# Designing a minibinder against an IrrE N-terminal-like domain

The target is an IrrE N-terminal-like domain-containing protein from Burkholderiales.

Target sequence: MKPDHRESNSLEERGRTRRIEHLANNFAAGLLMPARALEQLIDKRHITDTGHLAGVAGELRVAPVALAWRLFNMGWIDEGTRDALRQERARAPISSIPKRFSPSFVSLLHRAIDRGRLSARKAAKVMGMSLPQLTDLFAEHSLAAPFEL

Starting binder: QWSIEYIYVAREPVRPIVILLLVTGDYEKVKKEIKEHIEKVKNNKKLSKEEKEHIISTLEQFLKEIEKEEQ

The two are predicted to dock like this:
């Protein structure tokens, strides 16, 4: 028989996890797609034109699906326009913009793996990286990978 | 017009740090990372005043939300 207390804590942790992930996504959306930039780039006369909106997503270097949710959550488009925009093809390569990782973030990630709080496989999944790529990231910051390939 | 530097700062991996909070439970480290990022933005000579104000206000709001979840 499983302890009821243990199951209750797991459900509460999953609920908290989902709330924090939601907050993180909203935070990222606000930074990547500022309302002020959207006001400048979107022609309101064409707010339901998914081709226009996909072009705006390209200007901001985000996937059309990210813009779709952003605009829907802001109340600028309805569900039908959101769903149509989600199906649009990316108009600019998102991966063409190099990413920078702060030394503090890389150190936190390394420490979490090294101390066993996070598996290397899960870390790679969170980062959207392969294990060799994660090893390269650590090497760029003068850290030996805390795992074996 | 949003600069190249803003794009780099906006794509800084603050969101993955918060996800790491979900896995590790290290609220103090995450709050420290957010505060350090705010200071880096304040000192970034390539960002306009408007860009700095937007990033800082967004990060400060996010810090408040993290503090609420800490309870």
């Amino acid at each position: 028989m499983k302890p009821d207390h243990r199951e209750s804590n797991s459900l509460e942790e999953r609920g908290r996890t989902r709330r924090i992930e939601h907050l993180a996504n909203n935070f990222a959306a606000g930074l990547l797609m500022p309302a002020r930039a959207l006001e400048q780039l979107i022609d309101k006369r064409h707010i339901t034109d998914t081709g226009h909106l996909a072009g705006v997503a390209g200007e901001l270097r985000v996937a059309p699906v990210a813009l779709a949710w952003r605009l829907f959550n802001m109340g600028w488009i309805d569900e039908g326009t959101r769903d149509a925009l989600r199906q649009e093809r990316a108009r600019a390569p998102i991966s063409s913009i190099p990413k920078r990782f702060s030394p503090s973030f890389v150190s936190l990630l390394h420490r979490a793996i090294d101390r066993g709080r996070l598996s290397a496989r899960k870390a790679a999944k969170v980062m959207g990286m392969s294990l060799p790529q994660l090893t390269d990231l650590f090497a760029e910051h003068s850290l030996a990978a805390p795992f074996e390939l | 017009q949003w600069s190249i530097e803003y794009i780099y700062v906006a794509r800084e991996p603050v969101r993955p740090i918060v996800i790491l909070l979900l896995v590790t439970g290290d609220y103090e480290k995450v709050k420290k990372e957010i505060k350090e990022h705010i200071e880096k933005v304040k000192n970034n000579k390539k960002l306009s005043k408007e860009e700095k104000e937007h990033i800082i206000s967004t990060l400060e709001q996010f810090l408040k939300e993290i503090e609420k979840e800490e309870q």

All structures and binding effects here are computed rather than measured, and may be mistaken.

## Variant 1

Problem: In the template, the best design so far, binder R15 hydrogen-bonds to target N25. Is predicted binding diminished in the R15P variant?

Solution: No, it is about the same, so the template stays. Proline rests against target F101 and M127, and this nonpolar contact may offset the lost hydrogen bond.

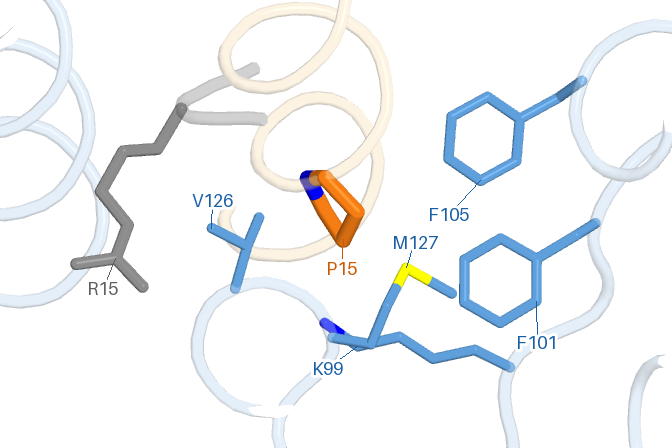
R15P near target F101 and M127, with the old side chain gray, the new one orange and target residues blue. These views use one predicted model apiece and draw its polar contacts as dashes; the text goes by what most predictions agree on, which may be fewer bonds.

## Variant 2

Problem: Binder I17 lies against target F105. How does I17T alter the modelled interaction?

Solution: It leaves it essentially unaltered and is not kept. The smaller, polar threonine makes no lasting target contact, suggesting that this pose depends little on I17.

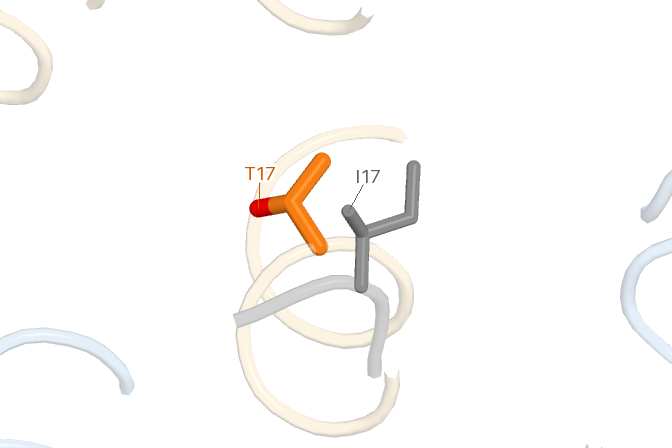
I17T, with no target residue close enough to draw.

## Variant 3

Problem: Binder P16 touches target F105, binder E33 touches target S104, and binder F62 covers target L23, A24 and F27. How does P16D/E33Q/F62V fare against the template?

Solution: It is predicted to fare worse and is dropped. No reliable pose emerges. A charge beside an aromatic ring or a shrunken hydrophobic side chain could be responsible, but the edits cannot be separated.

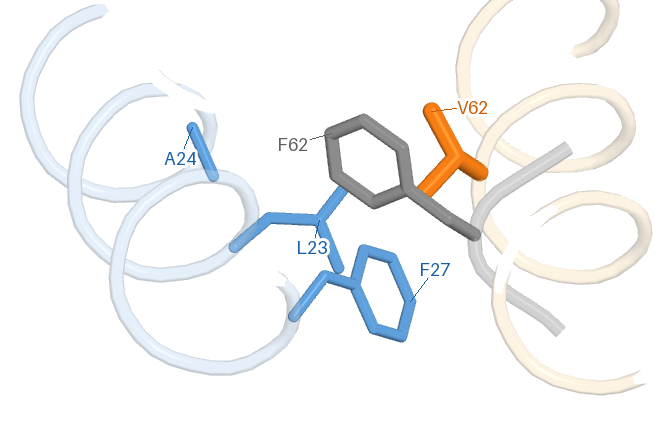
F62V beside target L23, A24 and F27.

## Variant 4

Problem: Binder T58 sits against target F27 and L31. Is predicted binding diminished by T58Y?

Solution: Yes, and the template stays. Tyrosine keeps both contacts and adds target G30, but binder Y6 loses its hydrogen bond to the target L31 backbone. The ring probably crowds its neighbors.

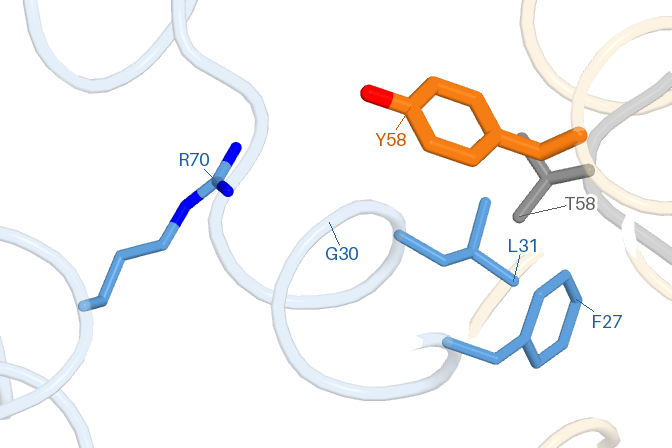
T58Y with target F27, G30 and L31.

## Variant 5

Problem: Binder L59 touches target F27. How does L59R change the computed interaction?

Solution: It diminishes it and is discarded. The binder shifts, and arginine meets target L31 instead. A charged group likely suits this hydrophobic patch poorly.

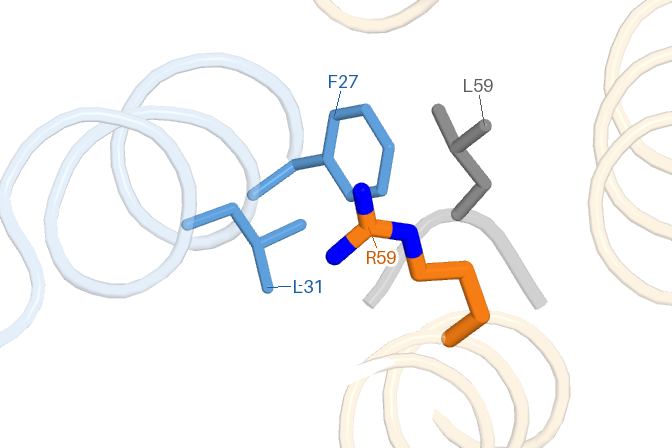
L59R near target F27 and L31.

## Variant 6

Problem: Binder A10 touches target L31, binder R15 bonds to target N25, and binder L21 grazes target I20. How does A10I/R15L/L21K compare with the template?

Solution: It fares far worse in the prediction and is dropped. With no dependable pose, the cause is unclear, though crowding at binder position 10 and charge at 21 are candidates.

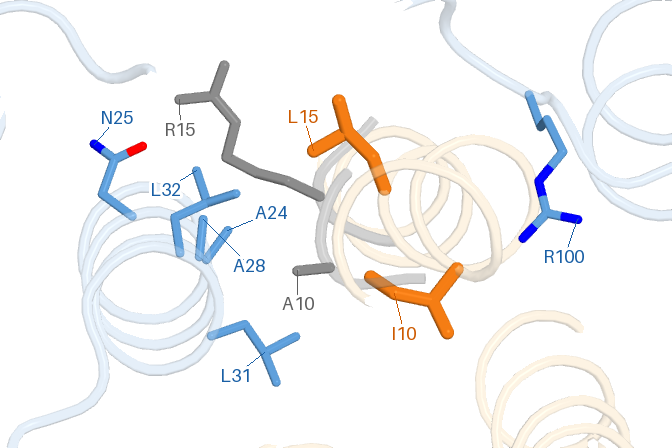
R15L and A10I laid onto the earlier pose, near target N25, L31 and L32.

## Variant 7

Problem: Binder L20 contacts target L108 and L109. Is modelled binding diminished by L20I?

Solution: No, it is roughly unchanged, and the template stays. Isoleucine has no stable target contact, but new contacts elsewhere, including binder V18 with target V126, may compensate.

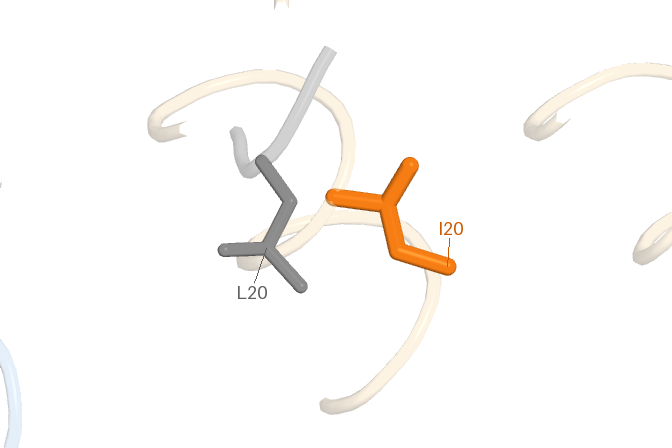
L20I, with no target residue within drawing range.

## Variant 8

Problem: Binder D26, in a loop, only brushes target L108. What does D26L do to the predicted interaction?

Solution: It greatly diminishes it and is rejected. No trustworthy pose remains. So slight a contact cannot explain this; aspartate may instead stabilize the turn between the binder's first two helices.

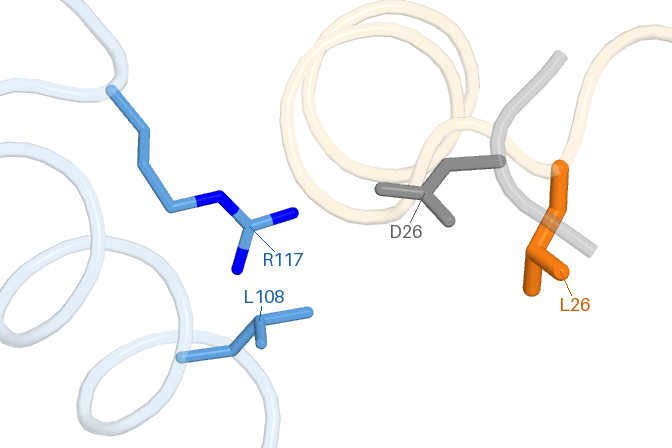
D26L near target L108 and R117.

## Variant 9

Problem: Binder F62 spans target L23, A24 and F27. How does F62M fare against the template?

Solution: It is predicted to fare worse, so phenylalanine stays. Methionine retains only target F27. A broad, rigid ring seems to cover this nonpolar surface better than a flexible chain.

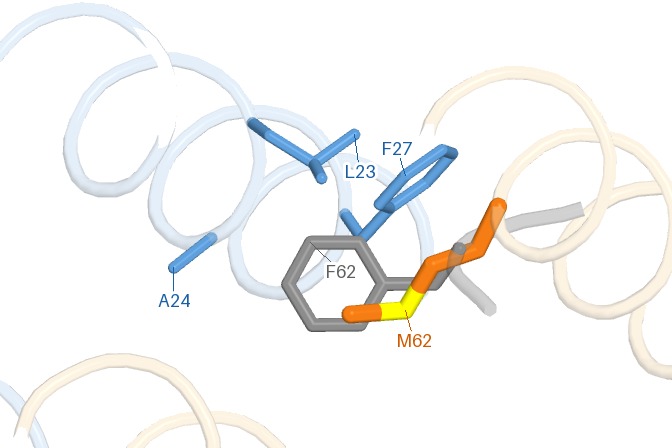
F62M facing target L23, A24 and F27.

## Variant 10

Problem: Binder E69 forms a salt bridge with target R19, touches target I20, and hydrogen-bonds through its backbone to target R16. Is computed binding diminished by E69S?

Solution: Yes, and the edit is dropped. Serine merely skims target L23. It is probably too short to replace glutamate's contacts.

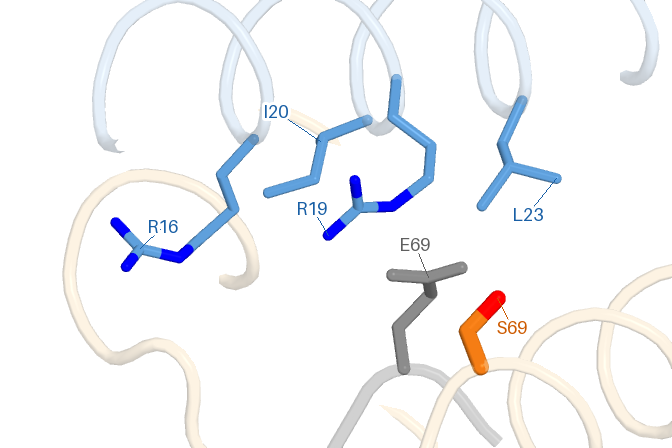
E69S with target R16, R19, I20 and L23.

## Variant 11

Problem: Binder Y6 touches target L31 and bonds to its backbone, binder L21 grazes target I20, and binder E69 pairs with target R19. How does Y6R/L21V/E69D alter the modelled interaction?

Solution: It diminishes it sharply, and the template stays. No pose is reliable. Losing the tyrosine ring or shortening the acid could each hurt, but neither edit is isolated.

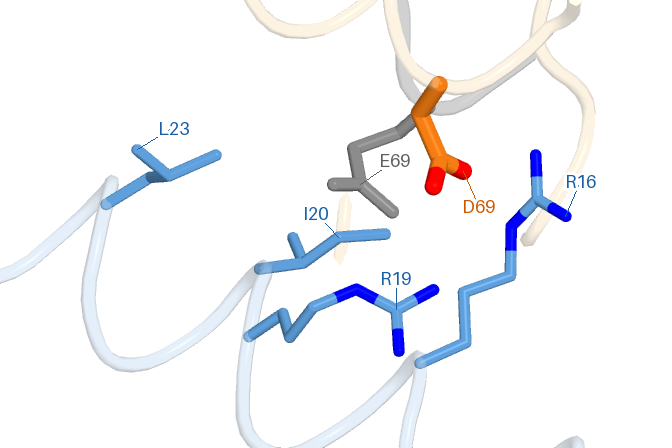
E69D laid onto the earlier pose, near target R16, R19, I20 and L23.

## Variant 12

Problem: Binder I7 touches target I97, binder R15 bonds to target N25, and binder E69 pairs with target R19. How does I7M/R15F/E69W compare with the template?

Solution: It is predicted to fare about equally and is not kept. Methionine meets target R61, phenylalanine meets target K99, F101, V126 and M127, and tryptophan lies along target R19 and L23. Added packing may balance the lost polar bonds.

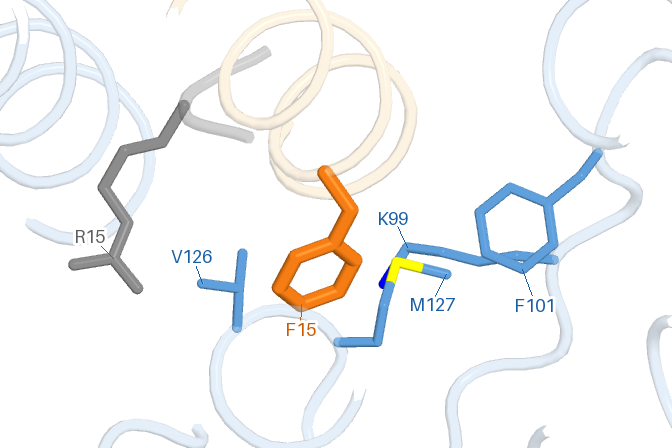
R15F among target K99, F101, V126 and M127.

## Variant 13

Problem: Binder L20 rests on target L108 and L109. Is predicted binding diminished by L20F?

Solution: Yes, so leucine stays. Phenylalanine touches only target L108. Since isoleucine loses both contacts without a penalty, the ring's bulk is a likelier cause than the missing contact.

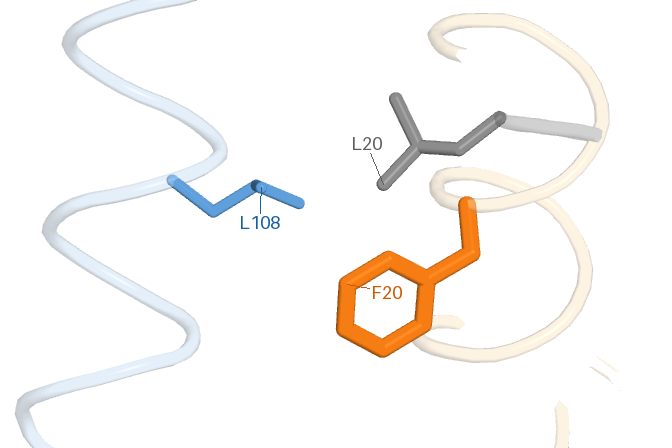
L20F beside target L108.

## Variant 14

Problem: Binder E65 leans on target L23. How does E65K affect the computed interaction?

Solution: It leaves it about the same, and the template stays. The pose shifts, yet lysine still touches target L23. The contact probably relies on the side chain's carbon stem, whichever charge it carries.

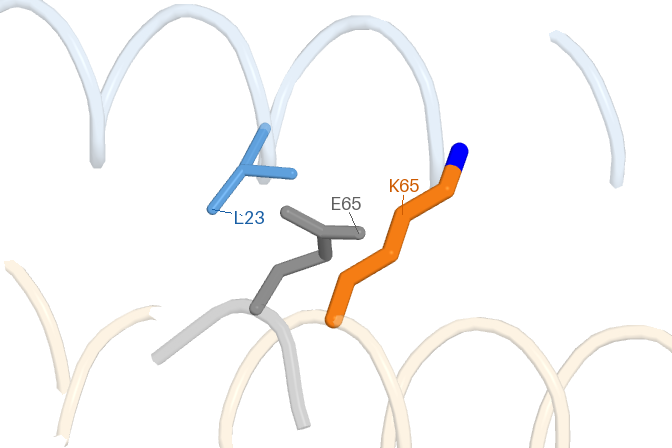
E65K next to target L23.

## Variant 15

Problem: Binder H37, in the second helix, has no persistent target contact. How does H37F fare against the template?

Solution: It fares better in the prediction and becomes the template. Phenylalanine makes no lasting target contact either, although binder W2 gains a hydrogen bond to target Q40 and binder Y8 reaches target I97. The effect seems indirect, perhaps through firmer packing within the binder.

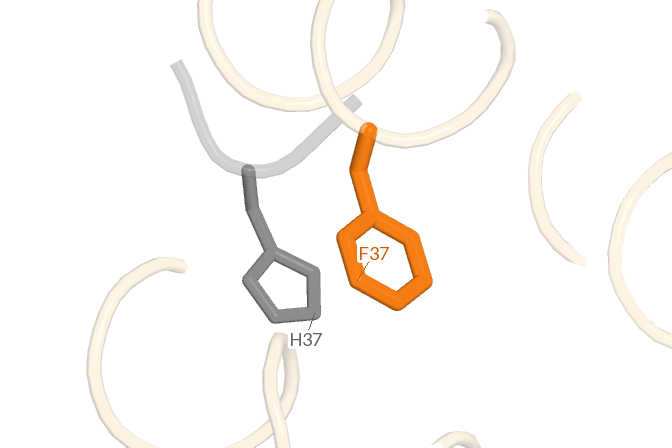
H37F, with no target residue near enough to show.

## Variant 16

Problem: In the template carrying H37F, binder P16 makes only glancing contact with target F105. Is modelled binding diminished by P16K?

Solution: No, it is greatly enhanced, and the edit is carried forward. Lysine lies against target F105, while binder R11 and E12 gain contact with target F101. Removing proline probably regularizes the first helix, and lysine's long carbon stem can cover the aromatic ring.

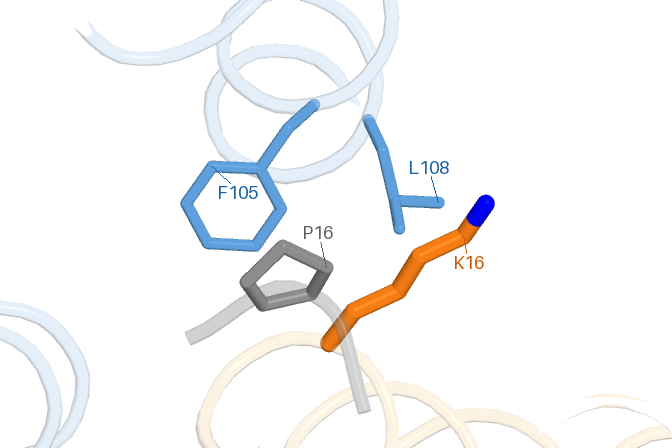
P16K with target F105 and L108.

## Variant 17

Problem: Binder Q1 brushes target Q40, binder I4 has no regular target contact, and binder H54 touches target P34 and bonds to the target G30 backbone. How does Q1S/I4L/H54Y alter the predicted interaction?

Solution: It enhances it, and all three edits are kept. Serine still only brushes target Q40, and leucine reaches target S95. Tyrosine preserves histidine's contacts and adds packing against target G30 and L31. The extra coverage may help, but no single edit can take the credit.

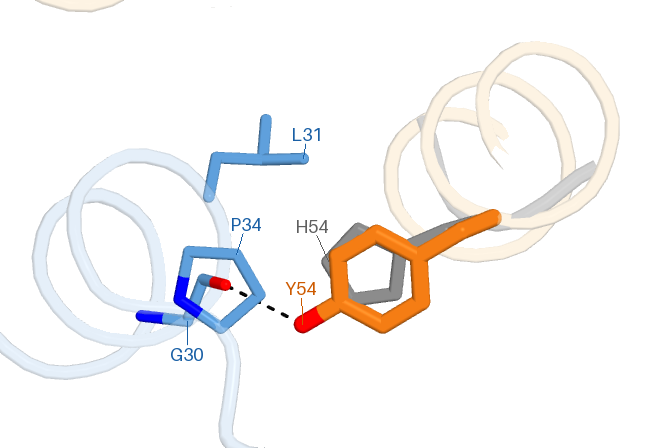
H54Y against target G30, L31 and P34.

## What the target wants

The best design carries Q1S/I4L/P16K/H37F/H54Y and is predicted to bind far better than the start, with a confidently modelled interface.

Final binder: SWSLEYIYVAREPVRKIVILLLVTGDYEKVKKEIKEFIEKVKNNKKLSKEEKEYIISTLEQFLKEIEKEEQ

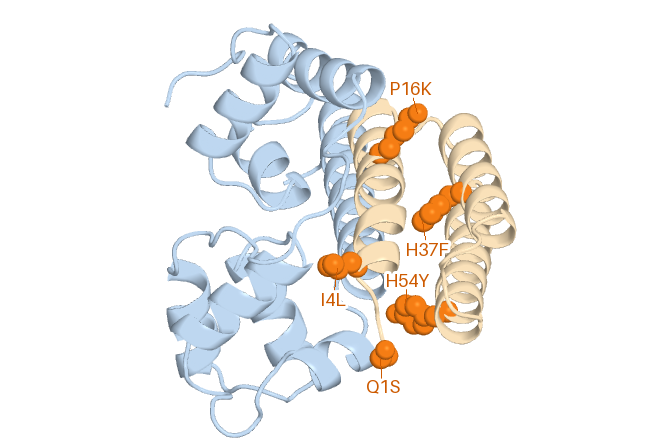
The final complex, with the target pale blue, the binder pale orange and the changed side chains as orange spheres.

The predictions favor nonpolar coverage of two target patches. The first, around target L23, F27 and L31, is covered by binder Y6, V14, Y54, L59 and F62. It appears to need an aromatic ring at binder position 62, an uncharged hydrophobic residue at 59 and a compact one at 58. Both tyrosines also hydrogen-bond to the target backbone.

The second patch, around target F101, F105, L108 and V126, meets binder E12, R15, K16, I19 and L20. Here the predictions favor lysine over proline at binder position 16 and a moderately sized aliphatic residue at 20. At the interface's edge, they favor a long side chain at binder position 69, where glutamate pairs with target R19.

Residues with little target contact also matter in the models, which favor aspartate at binder position 26 and phenylalanine at 37. The single edits they disfavor are D26L above all, followed by L20F, T58Y, L59R, F62M and E69S.